The target is an ArnR1-like winged helix-turn-helix domain-containing protein from Candidatus Bathyarchaeota, or possibly one domain of it. The binding site runs along a helical surface and onto a neighbouring strand and loops.

Target sequence: MSFNRKRDRIQIIADILRTCRSPQTQTYIRRQTCISYAVLQTCIVQLLLRQWLEETEADCGQKKLAITPKGTVFLEKSLELQKLAGIKSTRDPKLLSDLRR

The binder is a nanobody (VHH), and it starts as: QVQLVESGGGLVQAGGSLRLSCAASGRGINILAAGWFRQAPGKEREFVAVVLWNNGDTDYAHSVKGRFTISRDNAKNTVYLQMNSLKPEDTAVYYCAVLIKRRGRGSKTYWGQGTQVTVSS

Predicted complex (target, then binder):
Amino acid sequence: MSFNRKRDRIQIIADILRTCRSPQTQTYIRRQTCISYAVLQTCIVQLLLRQWLEETEADCGQKKLAITPKGTVFLEKSLELQKLAGIKSTRDPKLLSDLRR
Amino acid sequence: QVQLVESGGGLVQAGGSLRLSCAASGRGINILAAGWFRQAPGKEREFVAVVLWNNGDTDYAHSVKGRFTISRDNAKNTVYLQMNSLKPEDTAVYYCAVLIKRRGRGSKTYWGQGTQVTVSS
């Protein structure tokens, strides 16, 4: 359903990476994560530089993005922190993650 | 096609400062982002900082936040890393990385050859 609260950058990154566990177009990622085009572009660029995402072969002239092994490590640690903190799969693991470090 | 020239590394005492530069050269370069990574002996290469070319937004590794500043000069296709309050733990080879838009919707990351930064106590 729609997201009612503002996500921090870490949560947005985790949502993008989770969506990209299989190769996805930017349009699909935007729909699934419910973020603006501008936010998505900024995040994608950072994730490509960090090697957490990679570009794959295009379908119908559009490139797809997929999580890398390095991105998977980050995503799994983020999900593990949510579980240890007792947080349901909500849109606010950033605050608890920062406080639990 | 795209060449990266890094400079500014060296030996400095703890508490000191260094400024790294990385200039991208080539015809018709369209930079989307640039960043710095580092690799200490025996460790994996790690992220240090990134700057987005279109709006100047930045992000930093926790270990360097508040001490390092990434910036860019759009006209010179150059990214900088100002490193202040250096610690021995900052000793590493520093690599610039530049994300360049290719024809169509794709992009490619180019890496510099690295520059040594050594911080003595």

Residues are numbered sequentially along each chain, not by an antibody scheme. Every structure and outcome here is a computed prediction rather than a laboratory measurement. Edits are always to the binder, and each variant is compared with the working design, the best so far.

## Variant 1

Q: What does N55Y do in CDR2?

A: It is predicted to be neutral. Neither asparagine nor tyrosine makes lasting contact with the target here. Binder Val50 loses its contact with target Gln46, at no apparent cost. The working design stays.

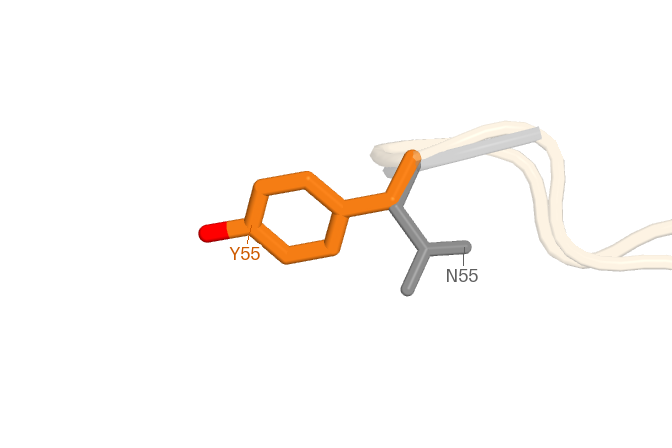
N55Y, with no target residue near enough to draw; close-ups show old side chains in gray, new ones in orange and target residues in blue. Throughout, dashed lines are the polar contacts of just the one model drawn; some don't hold up in repeat predictions, and the text doesn't count them.

## Variant 2

Q: How do G106R and S107T fare together in CDR3?

A: Predicted affinity is about unchanged, and neither is kept. Gly106 only grazes target Glu55 and Lys63, while arginine lies against target Glu57. Threonine retains serine's hydroxyl and its hydrogen bonds to target Glu55, including one through the backbone.

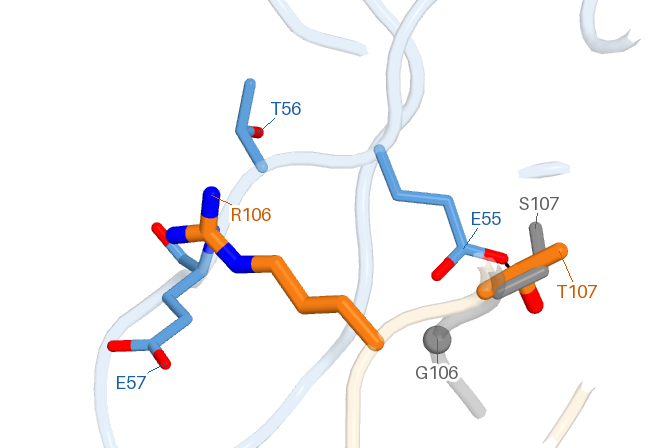
G106R and S107T with target Glu55, Thr56 and Glu57.

## Variant 3

Q: What happens when R105E reverses a charge in CDR3?

A: The edit is predicted to be harmless. Arg105 rests on target Gly61 and hydrogen-bonds to its backbone, whereas glutamate just brushes target Lys63. The Gly61 contact seems dispensable in this design, which stays as it is.

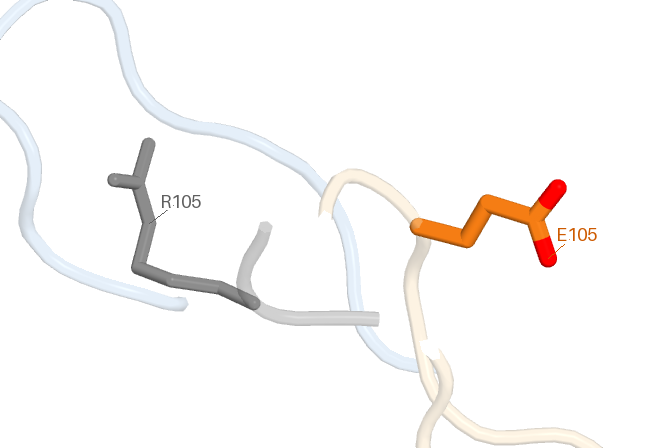
R105E, with no target residue close enough to show.

## Variant 4

Q: What about L99P in CDR3?

A: Predicted affinity decreases sharply. Leu99 sits against target Leu48 and Leu49, a hydrophobic match, and with proline the binder cannot be placed reliably. Proline has less reach and constrains the backbone, and either could explain the loss.

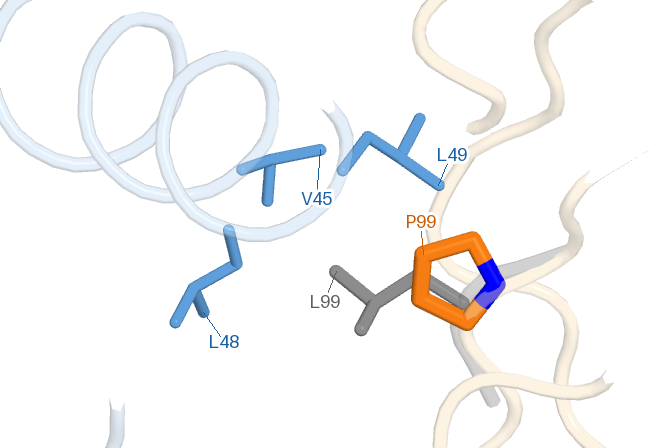
L99P with target Val45, Leu48 and Leu49.

## Variant 5

Q: How does L99F fare alongside L32M in CDR1?

A: The pair comes out far behind in the prediction, with no trustworthy bound structure. Leu32 has no lasting target contact to lose, while Leu99 touches the target's leucine pair. A rigid ring may fit poorly there, though the edits are not tested separately.

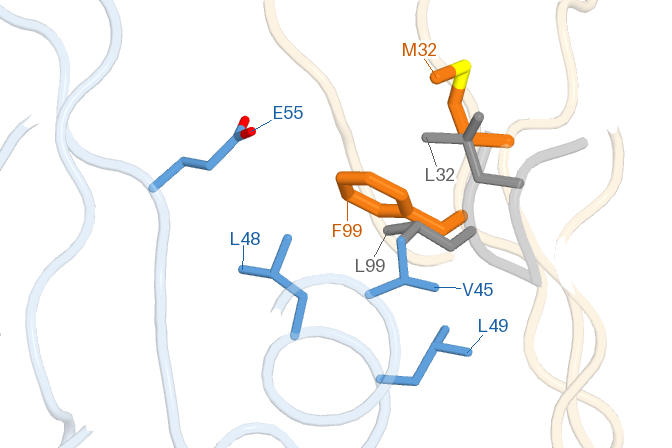
L99F and L32M with target Val45, Leu48, Leu49 and Glu55.

## Variant 6

Q: What does G106V do in CDR3?

A: It is predicted to strengthen binding. Where glycine skims the target, valine settles against target Glu55 and Thr56, although binder Leu99 loses touch with target Leu49. A compact, branched side chain probably adds contact surface and steadies the loop. G106V joins the working design.

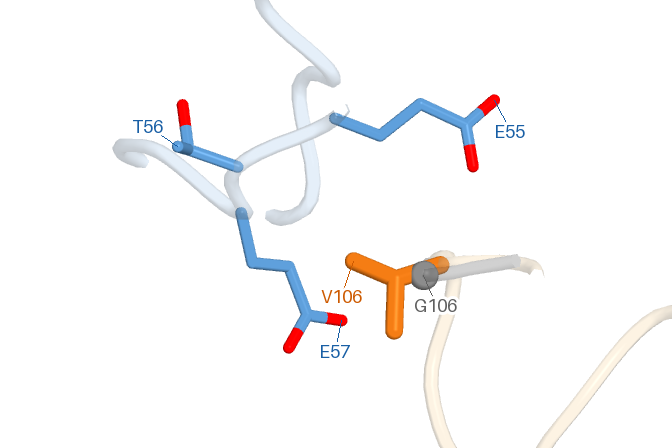
G106V with target Glu55, Thr56 and Glu57.

## Variant 7

Q: What follows from G35A in CDR1 with A97I in CDR3?

A: The combination is predicted to be strongly deleterious, and the binder's placement becomes uncertain. Gly35 lightly touches target Leu49, and Ala97 lies against it. Both edits add bulk, so crowding around that leucine is plausible, but either could be responsible.

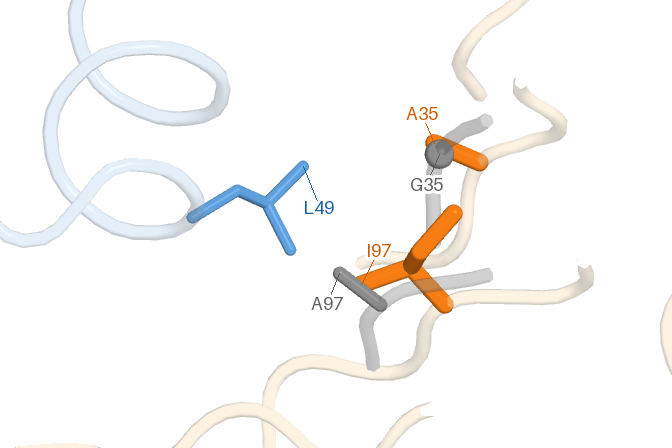
A97I and G35A with target Leu49.

## Variant 8

Q: How do D59Y in CDR2 and R105N in CDR3 fare?

A: They are predicted to weaken binding greatly, leaving no dependable model of the complex. Asp59 forms a salt bridge with target Arg9 and touches target Thr42. In the working design, Arg105 now makes backbone hydrogen bonds with target Glu57 and Lys63, besides its Gly61 contact. Both charged side chains go at once, so their shares are unknown.

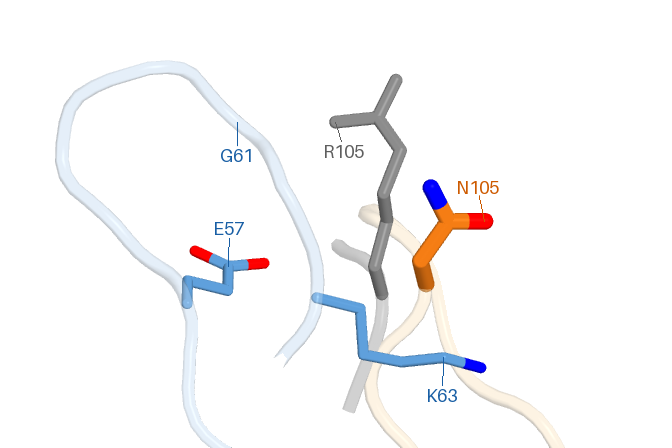
R105N with target Glu57, Gly61 and Lys63.

## Variant 9

Q: What is the effect of T109R in CDR3?

A: Predicted affinity decreases. Thr109 hydrogen-bonds to the backbone of target Leu48 and touches target Leu49. Arginine keeps the Leu49 contact and reaches target Gln51, while binder Val106 gains target Glu57. The backbone bond is lost, however, and the added contacts seem not to repay it.

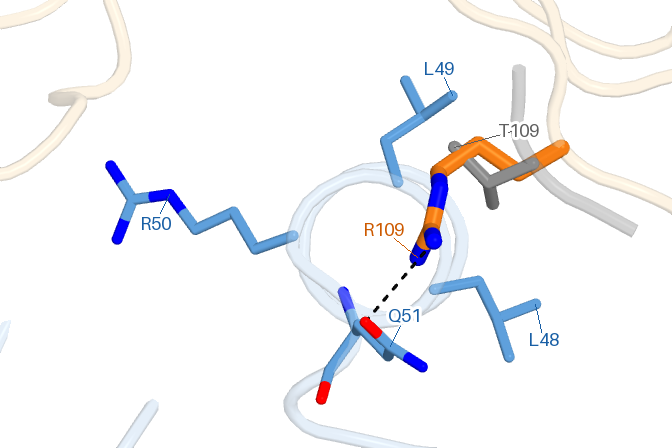
T109R with target Leu48, Leu49, Arg50 and Gln51.

## Variant 10

Q: What about D59N in CDR2 with A97S in CDR3?

A: This pair is predicted to be harmful. Asparagine still touches target Thr42, but meets target Arg9 with a hydrogen bond instead of a salt bridge. Serine stays against target Leu49, putting a polar group beside a greasy one. Either change could account for the drop.

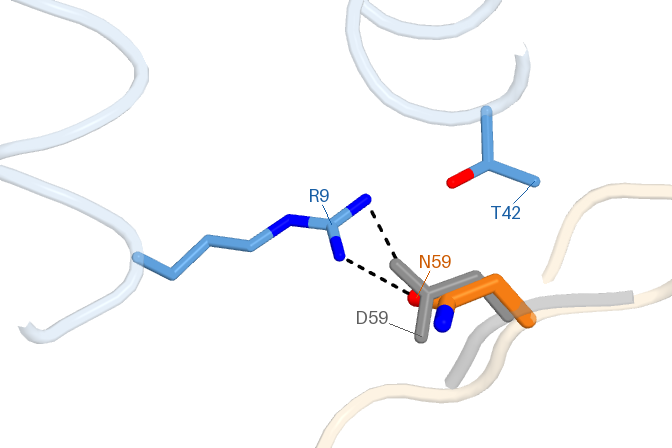
D59N with target Arg9 and Thr42.

## Variant 11

Q: What does R105E do with Val106 in place?

A: This time it comes out far behind in the prediction. Arg105 engages target Glu57, Gly61 and Lys63, while glutamate holds none of them, and binder Lys101 ends up near the like-charged target Lys63. The same edit is neutral in variant 3, probably because the loop has less to lose there.

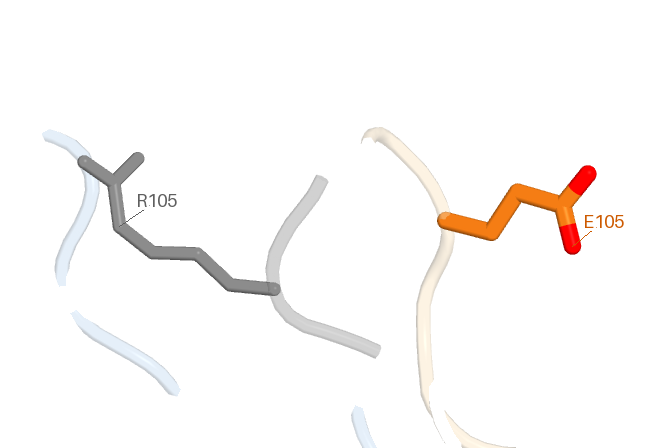
R105E, with no target residue within drawing range.

## Variant 12

Q: How does D59Q in CDR2 combine with V106R in CDR3?

A: Predicted affinity falls steeply. Glutamine hydrogen-bonds to target Arg9 and Gln46 but gives up the salt bridge. Arg106 bonds to the backbone of target Glu55 and touches Glu57, yet loses valine's contact with target Thr56. Binder Lys101 again approaches target Lys63. The new hydrogen bonds apparently cannot offset these changes, and neither edit can be singled out.

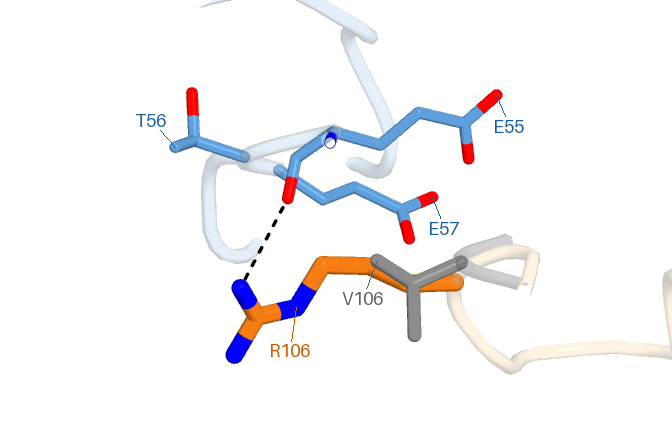
V106R with target Glu55, Thr56 and Glu57.

## Variant 13

Q: What do L52V and D57H do in CDR2?

A: Together they are predicted to be beneficial. Valine keeps leucine's contacts with target Thr42 and Val45 and adds Gln41. Histidine reaches target Ala38, where aspartate has no lasting contact, and binder Asn55 gains a hydrogen bond to target Gln41. The loop seems to sit more snugly along the helix, though the credit cannot be divided. Both edits are carried forward.

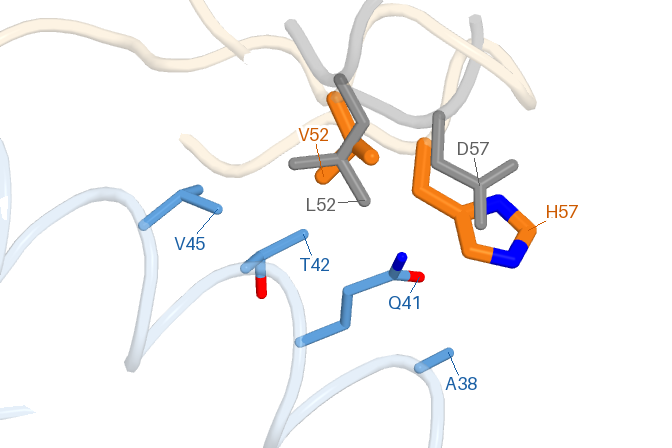
L52V and D57H with target Ala38, Gln41, Thr42 and Val45.

## Variant 14

Q: What happens with L32Y in CDR1 plus T109R in CDR3?

A: The variant comes out ahead in the prediction. Tyrosine lies against target Val45, which Leu32 does not steadily reach. Arg109 replaces threonine's bond to the target Leu48 backbone with hydrogen bonds to the target Leu49 backbone and Gln51, both absent in variant 9. Binder Asn55 loses its bond to target Gln41. Tyr32 or the revised CDR2 may help arginine settle differently, so the gain belongs to the combination. Both edits enter the working design.

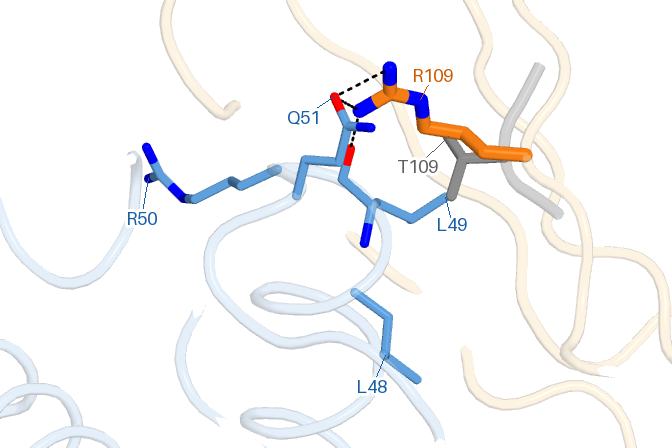
T109R with target Leu48, Leu49, Arg50 and Gln51.

## Variant 15

Q: How do T58F in CDR2 and R109W in CDR3 fare?

A: They are predicted to be very harmful. Phenylalanine loses threonine's faint contact with target Thr42, and tryptophan touches target Leu49 without arginine's hydrogen bonds. The binder shifts: its Phe37, Val50 and Val52 let go of target Arg50, Val45 and Gln41, respectively, although some new contacts form. Either bulky ring might displace it.

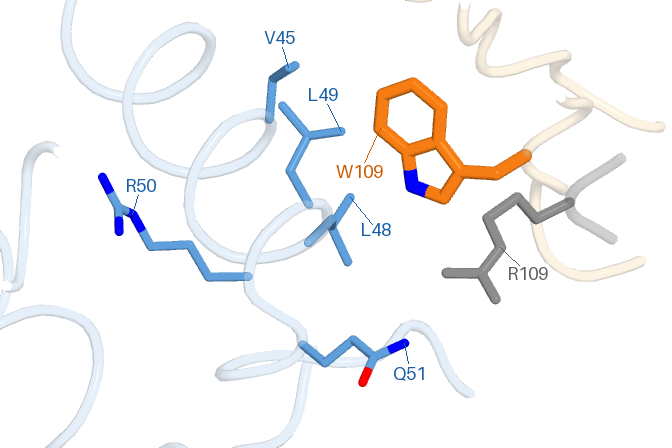
R109W with target Val45, Leu48, Leu49, Arg50 and Gln51.

## Variant 16

Q: What does Y32R do in CDR1?

A: It is predicted to weaken binding. Arginine trades tyrosine's contact with target Val45 for a salt bridge with target Glu55. Binder Val50 and Val52 also lose Val45, and binder Ser107 loses a hydrogen bond to Glu55. Covering the hydrophobic valine appears to be worth more than the new charge pair.

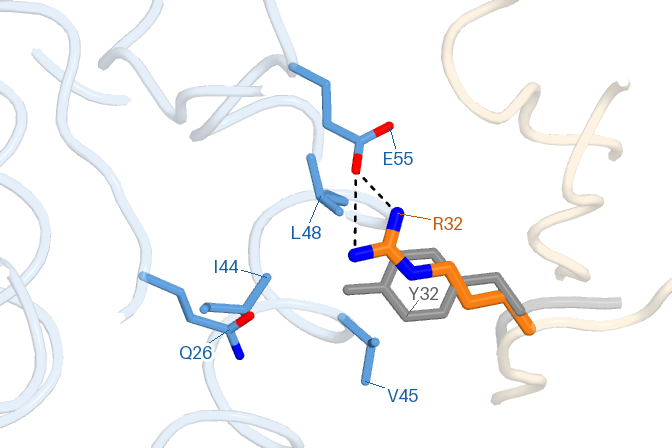
Y32R with target Gln26, Ile44, Val45, Leu48 and Glu55.

## Variant 17

Q: What about Y32F in CDR1 with S107Y in CDR3?

A: The pair comes out behind in the prediction. Phenylalanine still covers target Val45. Tyr107 touches target Leu48 and Glu55 and bonds to Lys63, but lacks serine's hydrogen bonds to Glu55. Binder Val106 loses target Glu55 and Thr56, and binder Arg109 loses its bond to the target Leu49 backbone. This points to position 107, without clearing Y32F.

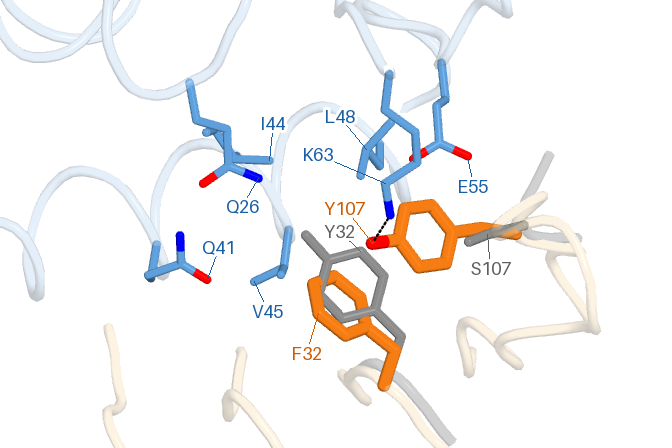
S107Y and Y32F with target residues including Val45, Leu48, Glu55 and Lys63.

## What the predictions favor

The best design is variant 14, carrying L32Y, L52V, D57H, G106V and T109R. It comes out far ahead of the start in the prediction, with a confidently modelled interface.

Final sequence: QVQLVESGGGLVQAGGSLRLSCAASGRGINIYAAGWFRQAPGKEREFVAVVVWNNGHTDYAHSVKGRFTISRDNAKNTVYLQMNSLKPEDTAVYYCAVLIKRRGRVSKRYWGQGTQVTVSS

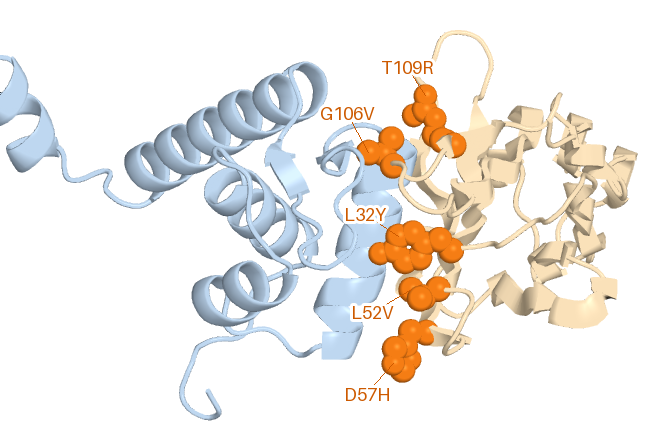
The final complex, with the target pale blue, the binder pale orange and side chains changed from the start as orange spheres.

The predictions favor close-fitting, largely hydrophobic cover for the target's helix. Binder Tyr32, Ala33, Val50 and Val52 surround target Val45, and binder His57 extends the contact to target Ala38. Binder Leu99 meets target Leu48, while framework Phe37 and Phe47 cover target Gln46, Leu49 and Arg50.

Around that core, they favor an acidic binder residue at 59 facing target Arg9, and a compact valine at 106 beside a small hydroxyl-bearing residue at 107 for target Glu55. Arginine at binder 109 suits settings where it can hydrogen-bond to target Leu49 and Gln51.

They disfavor proline at binder 99, arginine at 32, and glutamate at 105 once Val106 is present. On the weaker evidence of paired edits, also avoid neutralizing binder 59, enlarging 35 and 97, and placing large rings at 58, 99, 107 or 109.